Q: The target is the regulatory protein RecX from Muribaculaceae, possibly just one domain of it.

Target sequence: MNKKTIKPENALSRLADLCARSEQCSYEVSEKLKKWGISTTDSSRILKTLKEGRYIDDFRYAAAYAADKLRFSGWGKRKIALMLRAKRIPAEHIQHVISNIDPDEYLQQAVTLLKSRCHGTSILKSREETIKIVRFGMQRGFEYDILVKAIKAIEKHAQDS

Starting binder: STEDILEAVELIFDYAKGEDGRNEEGVDKLEEAVYDLKVVSDDEVYEELQLKRAELLVALESLEDSDDDDDDEDDKERFEEKYEDLVDFVREQQ

In silico complex, binder last:
């Protein structure tokens, strides 16, 4: 057992510094306080202080997380929402963040994901490969309808080349 | 298959314990294997499987953070708890 106990005022200071460097959500902060041996009562007070000071904001966190995962990890809305749920983000925040994703950007990210798997032209040569590519996109959390649109966009580009 | 899920989770576990291997390979295999069960699972089983997968991946994110100044053991315990939760749930479906 190597758990380190930190005084509540020191925990608040460390968390404020951490939040200044990177977005944190309430769940992640509460897990750190638990690891540091901070009582439930003190943890609630520290969380309230950080929220009042705008050091943490679960909506702001969710928006940044969603943008990052869409753009740099190739995740669709369903996967992003599921990960935010596992991070205990309130459902109304998740729904708002997901509904605000730009539809044109979302389609383009789906296209980019599918192209990374298929070389842009292999889809035209096989129905079996098209089914596999759509399945891959759905595994990444993209909806069937957006993946169909993405496939059509890829096929159109390949025919023009 | 459930066996493919267990294999993928083992790869993630090995990575988390400091074994050689790419975390993304295990994560990608887990995602594929879980999705393959969608067809043969009822909706409630599939939803629970997705949630347990997500909780494992959240625990993995926490373990990968620069959160090692105090007690990697607590992060490891939480990750192992989520690993066992997922493995147990998957084995109940076999």
């Amino acid at each position: 057992m190597n758990k380190k106990t930190i005084k509540p005022e020191n925990a608040l200071s460390r968390l404020a510094d951490l939040c200044a460097r990177s977005e944190q959500c309430s769940y992640e902060v509460s897990e750190k306080l638990k690891k540091w041996g901070i009582s439930t009562t003190d943890s609630s007070r520290i969380l309230k202080t950080l929220k009042e000071g705008r050091y943490i904001d679960d909506f702001r966190y969710a928006a940044a997380y969603a943008a990052d995962k869409l753009r740099f990890s190739g995740w669709g809305k369903r996967k992003i929402a599921l990960m935010l749920r596992a991070k205990r983000i309130p459902a109304e925040h998740i729904q708002h963040v997901i509904s605000n994703i730009d539809p044109d950007e979302y389609l383009q990210q789906a296209v980019t994901l599918l192209k990374s798997r298929c070389h842009g032209t292999s889809i035209l040569k096989s129905r079996e490969e098209t089914i596999k590519i759509v399945r891959f996109g759905m595994q990444r959390g993209f909806e069937y309808d957006i993946l169909v649109k993405a496939i059509k966009a890829i096929e159109k580009h390949a025919q023009d080349s | 298959s459930t066996e493919d899920i267990l294999e993928a989770v083992e790869l993630i576990f090995d990575y988390a314990k400091g074994e050689d291997g790419r975390n993304e390979e295990g994560v990608d295999k887990l995602e594929e294997a879980v999705y393959d069960l969608k067809v043969v699972s009822d909706d409630e089983v599939y939803e629970e499987l997705q949630l347990k997968r997500a909780e494992l991946l959240v625990a993995l994110e926490s373990l990968e953070d620069s959160d090692d100044d105090d007690d990697d053991e607590d992060d490891k315990e939480r990750f192992e708890e989520k690993y066992e939760d997922l493995v147990d749930f998957v084995r109940e479906q076999q």

A: Every structure and binding outcome here is a computational prediction, and none comes from an assay.

Q: Should I prioritize the binder mutant with D to N at position 36 and D to R at position 75?

A: There is no particular reason to; predicted binding is about unchanged, so the starting design remains the baseline. On helix 2, N36 trades a salt bridge with the target's R135 for a hydrogen bond. On helix 4, R75 gives up the salt bridge to the target's K35. Both bridges may be dispensable, though new contacts elsewhere could compensate.

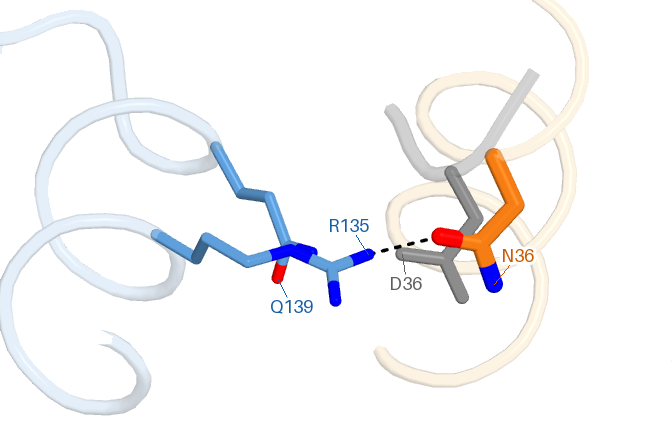
D to N at binder position 36 near target R135 and Q139, with the old side chain gray, the new one orange and target residues blue. Throughout, dashed lines are the polar contacts of just the one model drawn; the text counts only contacts that most of the models share.

Q: Does combining E to I at position 31, R to F at 53, D to S at 67 and R to L at 78 compromise binding?

A: Yes, it is predicted to. Isoleucine on helix 2 rests against the target's Q139 but cannot keep the salt bridges to K79 and R140. L78 loses a bridge to the target's own E31, while F53 and S67 add almost nothing. Lost charge pairing is a plausible cause.

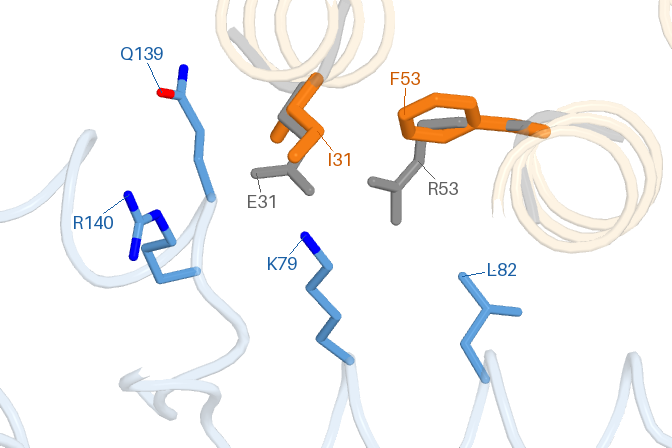
E to I at position 31 and R to F at 53, with target K79, L82, Q139 and R140.

Q: Would you keep or drop the mutant with E to D at position 31 and S to N at 62?

A: Keep it; modelled binding improves, making this the baseline. The shorter D31 still pairs with the target's K79 but lets go of R140, and N62 on helix 3 just grazes the target's E28. The binder's K82 also no longer sits near the target's R88, which may ease repulsion. Neither mutation can be credited alone.

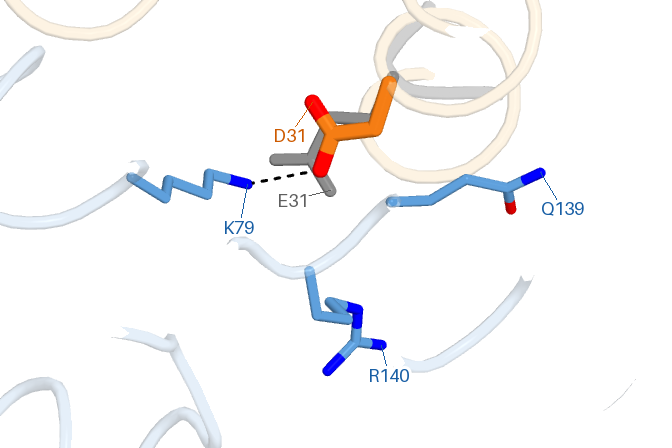
E to D at position 31, with target K79, Q139 and R140.

Q: Is D to N at position 31, with E to V at 47, L to V at 57 and E to W at 73, worth prioritizing?

A: No; predicted binding falls sharply, and the binder cannot be placed reliably. In the baseline, D31 pairs with the target's K79, while on helix 3, E47 pairs with R85 and L57 lies against M83. Removing those charges and shortening the leucine could each contribute. The binder's E73 has no stable partner to lose.

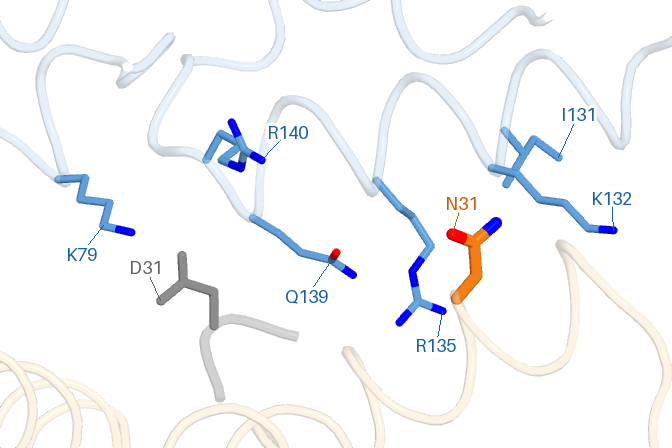
D to N at position 31, laid onto the earlier design's pose, with target K79, R135, Q139 and R140.

Q: Do Q to W at position 50 and D to S at 67 compromise binding relative to the baseline?

A: Yes, severely in the prediction, which yields no trustworthy complex. Q50 on helix 3 sits against the target's L82, whereas the binder's loop residue D67 only brushes L18 and R21. I suspect tryptophan is too bulky beside L82.

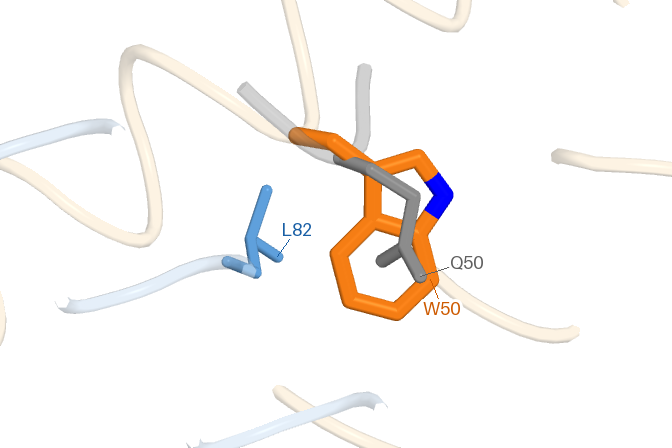
Q to W at position 50, with target L82.

Q: Would you keep D to L at position 70 with D to Q at 74?

A: Either way; computed binding hardly shifts, and the baseline stays. On helix 4, L70 exchanges a salt bridge with the target's K4 for packing against K4, I6 and W36. Q74 still leans on the target's K35 and hydrogen bonds to its backbone and to W36. The gains may simply offset the lost charge pair.

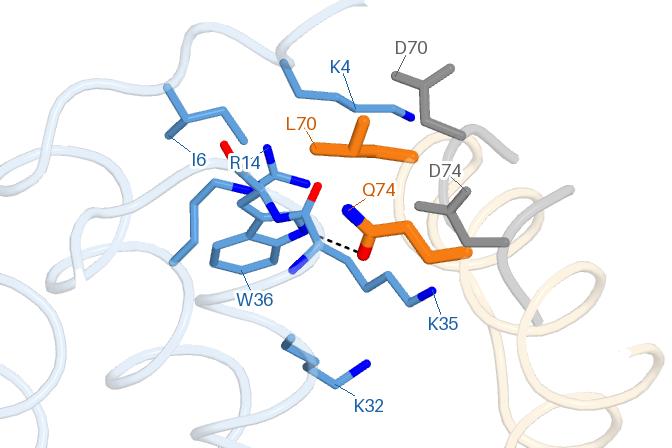
D to L at position 70 and D to Q at 74, with target K4, I6, K35 and W36.

Q: Should I prioritize E to V at position 32, E to Q at 55, D to K at 71 and R to E at 78?

A: No, deprioritize that mutant; predicted binding falls. V32 still touches the target's Q139, but Q55 and K71 lose salt bridges to the target's R88 and K32. E78 gains one with the target's K35, yet faces its E31, formerly a partner, with the same charge. The overall charge match probably worsens.

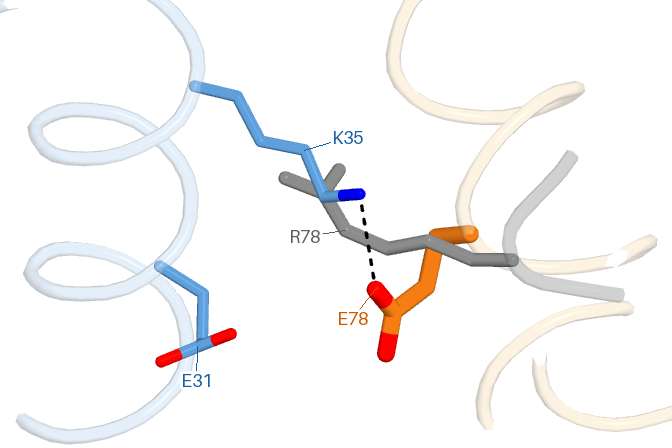
R to E at position 78, with target E31 and K35.

Q: Is binding compromised by E to L at position 61 and E to D at 73?

A: Yes, it is predicted to be far weaker, with no dependable binding arrangement. E61 on helix 3 packs against and hydrogen bonds to the target's Y65, and forms salt bridges with K69 and K87. Leucine can supply none of that polar chemistry. The binder's E73 lacks a lasting contact, so position 61 is the likelier cause.

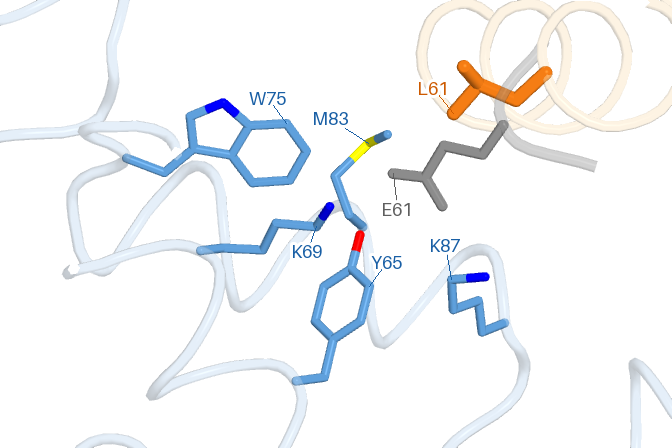
E to L at position 61, with target Y65, K69, M83 and K87.

Q: Keep or drop E to K at position 32 with L to F at 51?

A: Keep it; predicted binding improves, and it becomes the baseline. On helix 3, leucine scarcely reaches the target's L82, whereas F51 lies against R85, A86 and R88. An aromatic ring suits alanine and the flat faces of arginines. The binder's K32 packs against Q139 as glutamate did. The ring offers the clearer explanation, though the charge reversal may matter too.

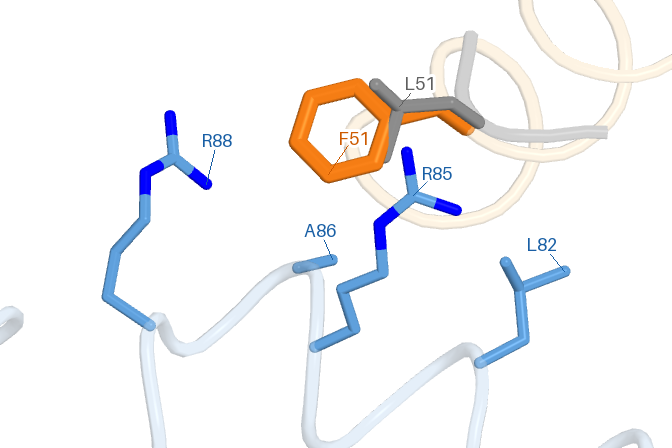
L to F at position 51, with target L82, R85, A86 and R88.

Q: Should D to L at position 31 with R to Y at 53 be a priority?

A: No; binding is expected to fall. L31 loses the salt bridge to the target's K79 and makes only glancing contact. Y53 on helix 3 removes a positive charge near K79 and packs against L82, while the binder's A54 loses touch with M83. Losing the acid probably outweighs the tyrosine's new contact.

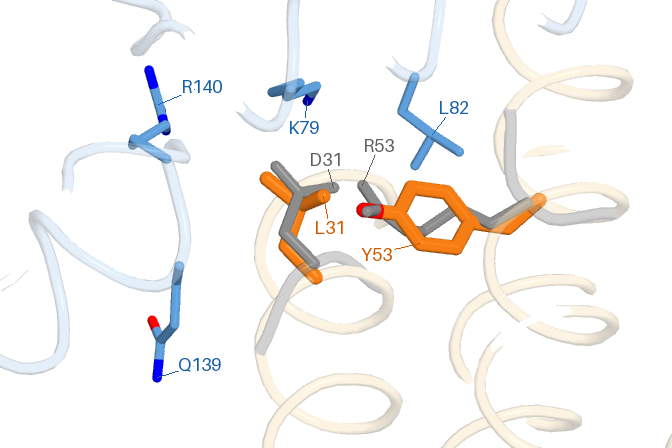
D to L at position 31 and R to Y at 53, with target K79, L82, Q139 and R140.

Q: Does R to Y at position 53 compromise binding when paired with E to I at 55?

A: No, it roughly matches the baseline in the prediction, and is not carried forward. Y53 hydrogen bonds to the target's K79 and packs against L82, while I55 forfeits the bridge to R88. Other contacts shift, so effects may cancel. Still, tyrosine looks tolerable, pointing to L31 as the previous mutant's problem.

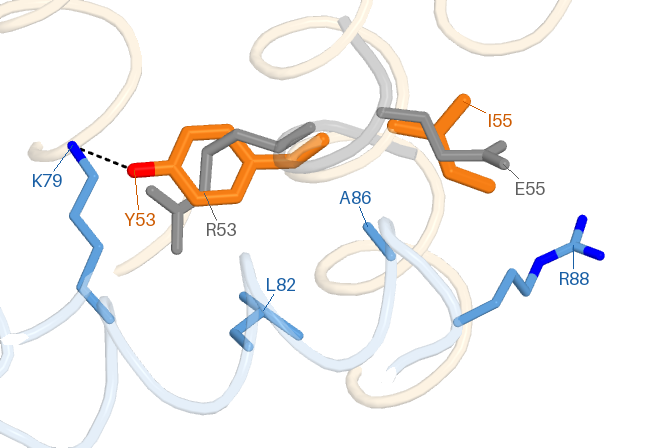
R to Y at position 53 and E to I at 55, with target K79, L82, A86 and R88.

Q: Would you keep K to H at position 32 with Q to W at 50?

A: Drop it; modelled binding suffers badly, and the binder's placement becomes uncertain. The original residues pack against the target's Q139 and L82, respectively. Both mutants containing W50 fare this way, which supports crowding beside L82 and leaves the histidine's effect unknown.

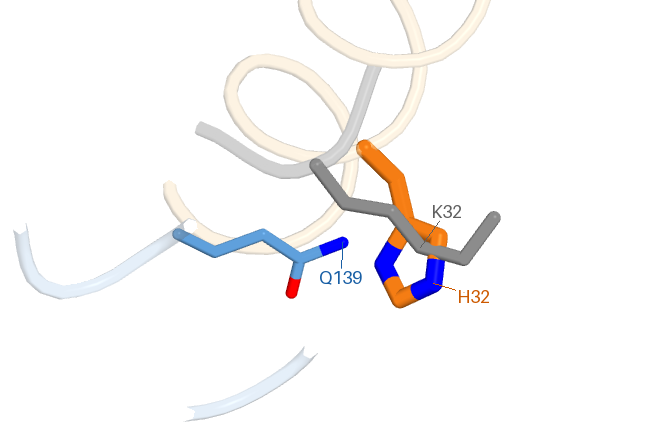
K to H at position 32, with target Q139.

Q: Should I prioritize D to I at position 28, E to Y at 47, F to Y at 51 and E to Q at 81?

A: No; predicted binding drops steeply. I28 on helix 2 and Y47 lose salt bridges to the target's R140 and R85, and Q81 loses a faint contact with K35. Y51 keeps packing against R85 and A86 and hydrogen bonds to R88. Despite new contacts elsewhere, stripping acids from a partner to this basic surface probably costs too much.

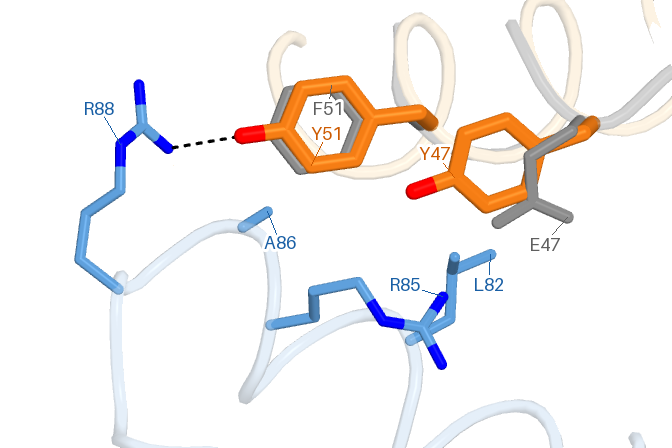
F to Y at position 51 and E to Y at 47, with target L82, R85, A86 and R88.

Q: Do R to K at position 53 and R to T at 78 compromise binding?

A: No, they are a predicted improvement and give the new baseline. K53 no longer sits close to the target's K79, perhaps relieving repulsion. T78 on helix 4 leaves the target's E31 and skims K35, against which the binder's D74 packs again. The bridge from the binder's E47 to R85 disappears, so it seems inessential. These contacts only partly explain the gain.

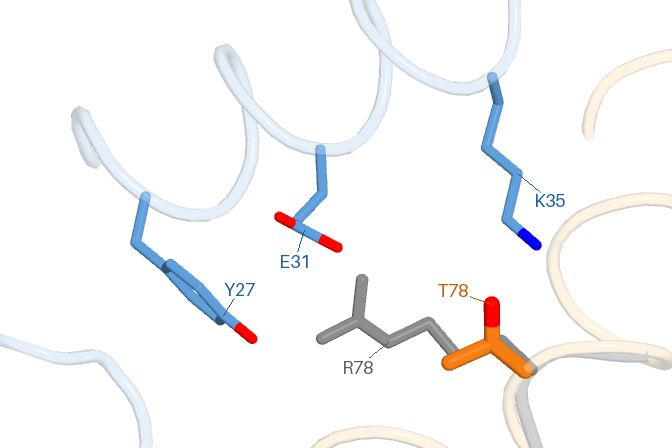
R to T at position 78, with target Y27, E31 and K35.

Q: Would you keep E to S at position 61, D to N at 68, D to E at 74 and E to N at 77?

A: Drop that mutant; computed binding suffers. S61 loses its hold on the target's Y65, K69 and K87. N68 in the loop and N77 on helix 4 give up bridges to the target's R14 and K35. E74 adds a hydrogen bond to the target's W36, apparently too little to compensate.

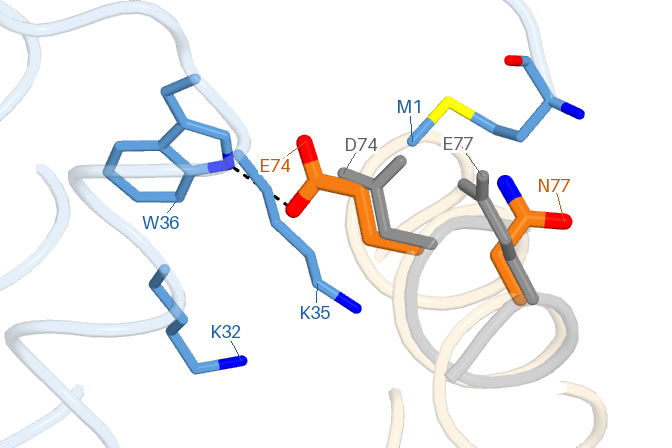
D to E at position 74 and E to N at 77, with target K32, K35 and W36.

Q: Should I prioritize L to N at position 11, Y to F at 35, L to M at 37 and Q to N at 50?

A: Yes; predicted binding rises, and all of these enter the baseline. F35 on helix 2 retains the packing against the target's M138 and Q139 and adds R135, perhaps fitting more snugly without the hydroxyl. The shorter N50 still meets L82. The binder's N11 and M37 make no lasting target contact, though indirect effects remain possible.

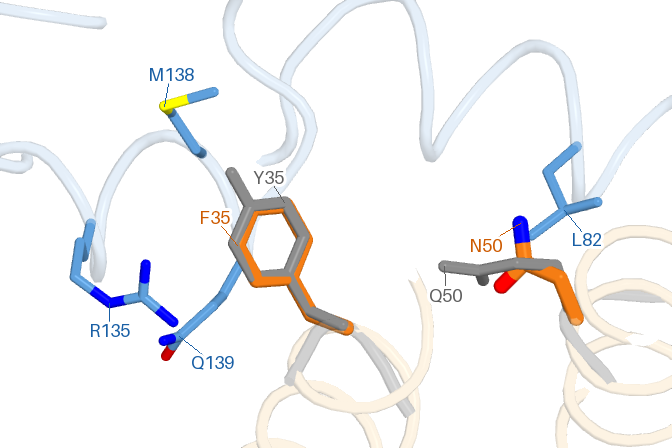
Y to F at position 35 and Q to N at 50, with target L82, R135, M138 and Q139.

Q: Does E to K at position 24 with N to I at 50 compromise binding?

A: Yes, according to the prediction. Reversing the charge at position 24 on helix 2 removes a salt bridge to the target's R140. I50 still packs against L82, so the lost bridge is the more evident explanation, although the branched isoleucine may also fit poorly.

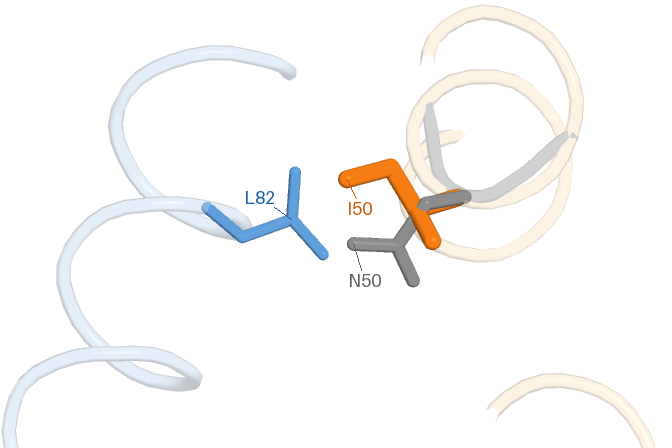
N to I at position 50, with target L82.

Q: Keep or drop K to A at position 32 with E to D at 61?

A: Drop it; predicted binding suffers. A32 hardly reaches the target's Q139. D61 keeps its charge but loses the interactions with the target's Y65 and the bridges to K69 and K87, suggesting that length matters too. The binder's K82 also comes near the like-charged R88 again.

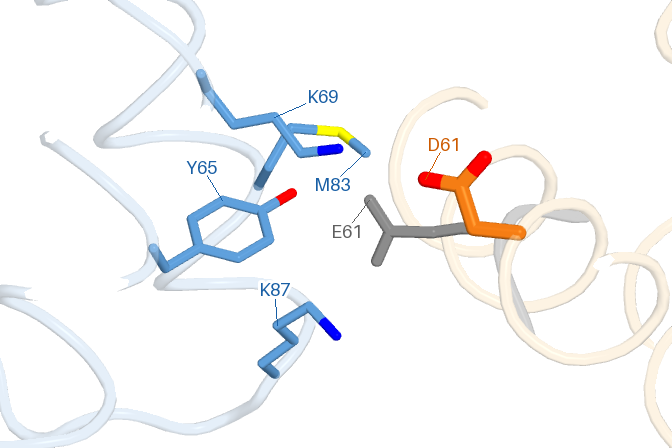
E to D at position 61, with target Y65, K69, M83 and K87.

Q: Which design is best overall?

A: The current baseline, which has a confidently modelled interface and is predicted to bind far better than the start.

Its sequence is: STEDILEAVENIFDYAKGEDGRNEEGVDKLDKAVFDMKVVSDDEVYEELNFKKAELLVALENLEDSDDDDDDEDDKETFEEKYEDLVDFVREQQ

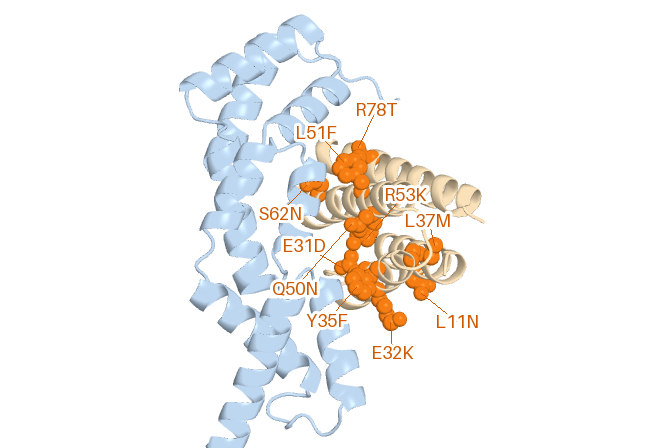
The whole final complex, with the target pale blue, the binder pale orange and side chains that differ from the start as orange spheres.

Q: What does this target want from a binder?

A: The predictions favor acids facing its lysines and arginines, around well-fitted packing contacts. The most consistent signals are for an acid at binder position 31, apparently best as aspartate, facing K79, and glutamate at 61, reaching Y65, K69 and K87. The binder's E24 and D28 meet R140, while acids on helix 4 meet the target's K4, R14, K32 and K35.

For packing, they favor phenylalanine at binder position 35 against R135, M138 and Q139, and at 51 against R85, A86 and R88. The binder's K32 covers Q139, N50 and A54 sit against L82, and L57 and V58 against M83. Positions 36, 55, 70 and 75 seem more forgiving.

They argue against tryptophan at binder position 50, neutral residues at 31, shortening or neutralizing 61, and removing several interface acids at once. Since every mutant combines mutations, each single-position preference remains an inference.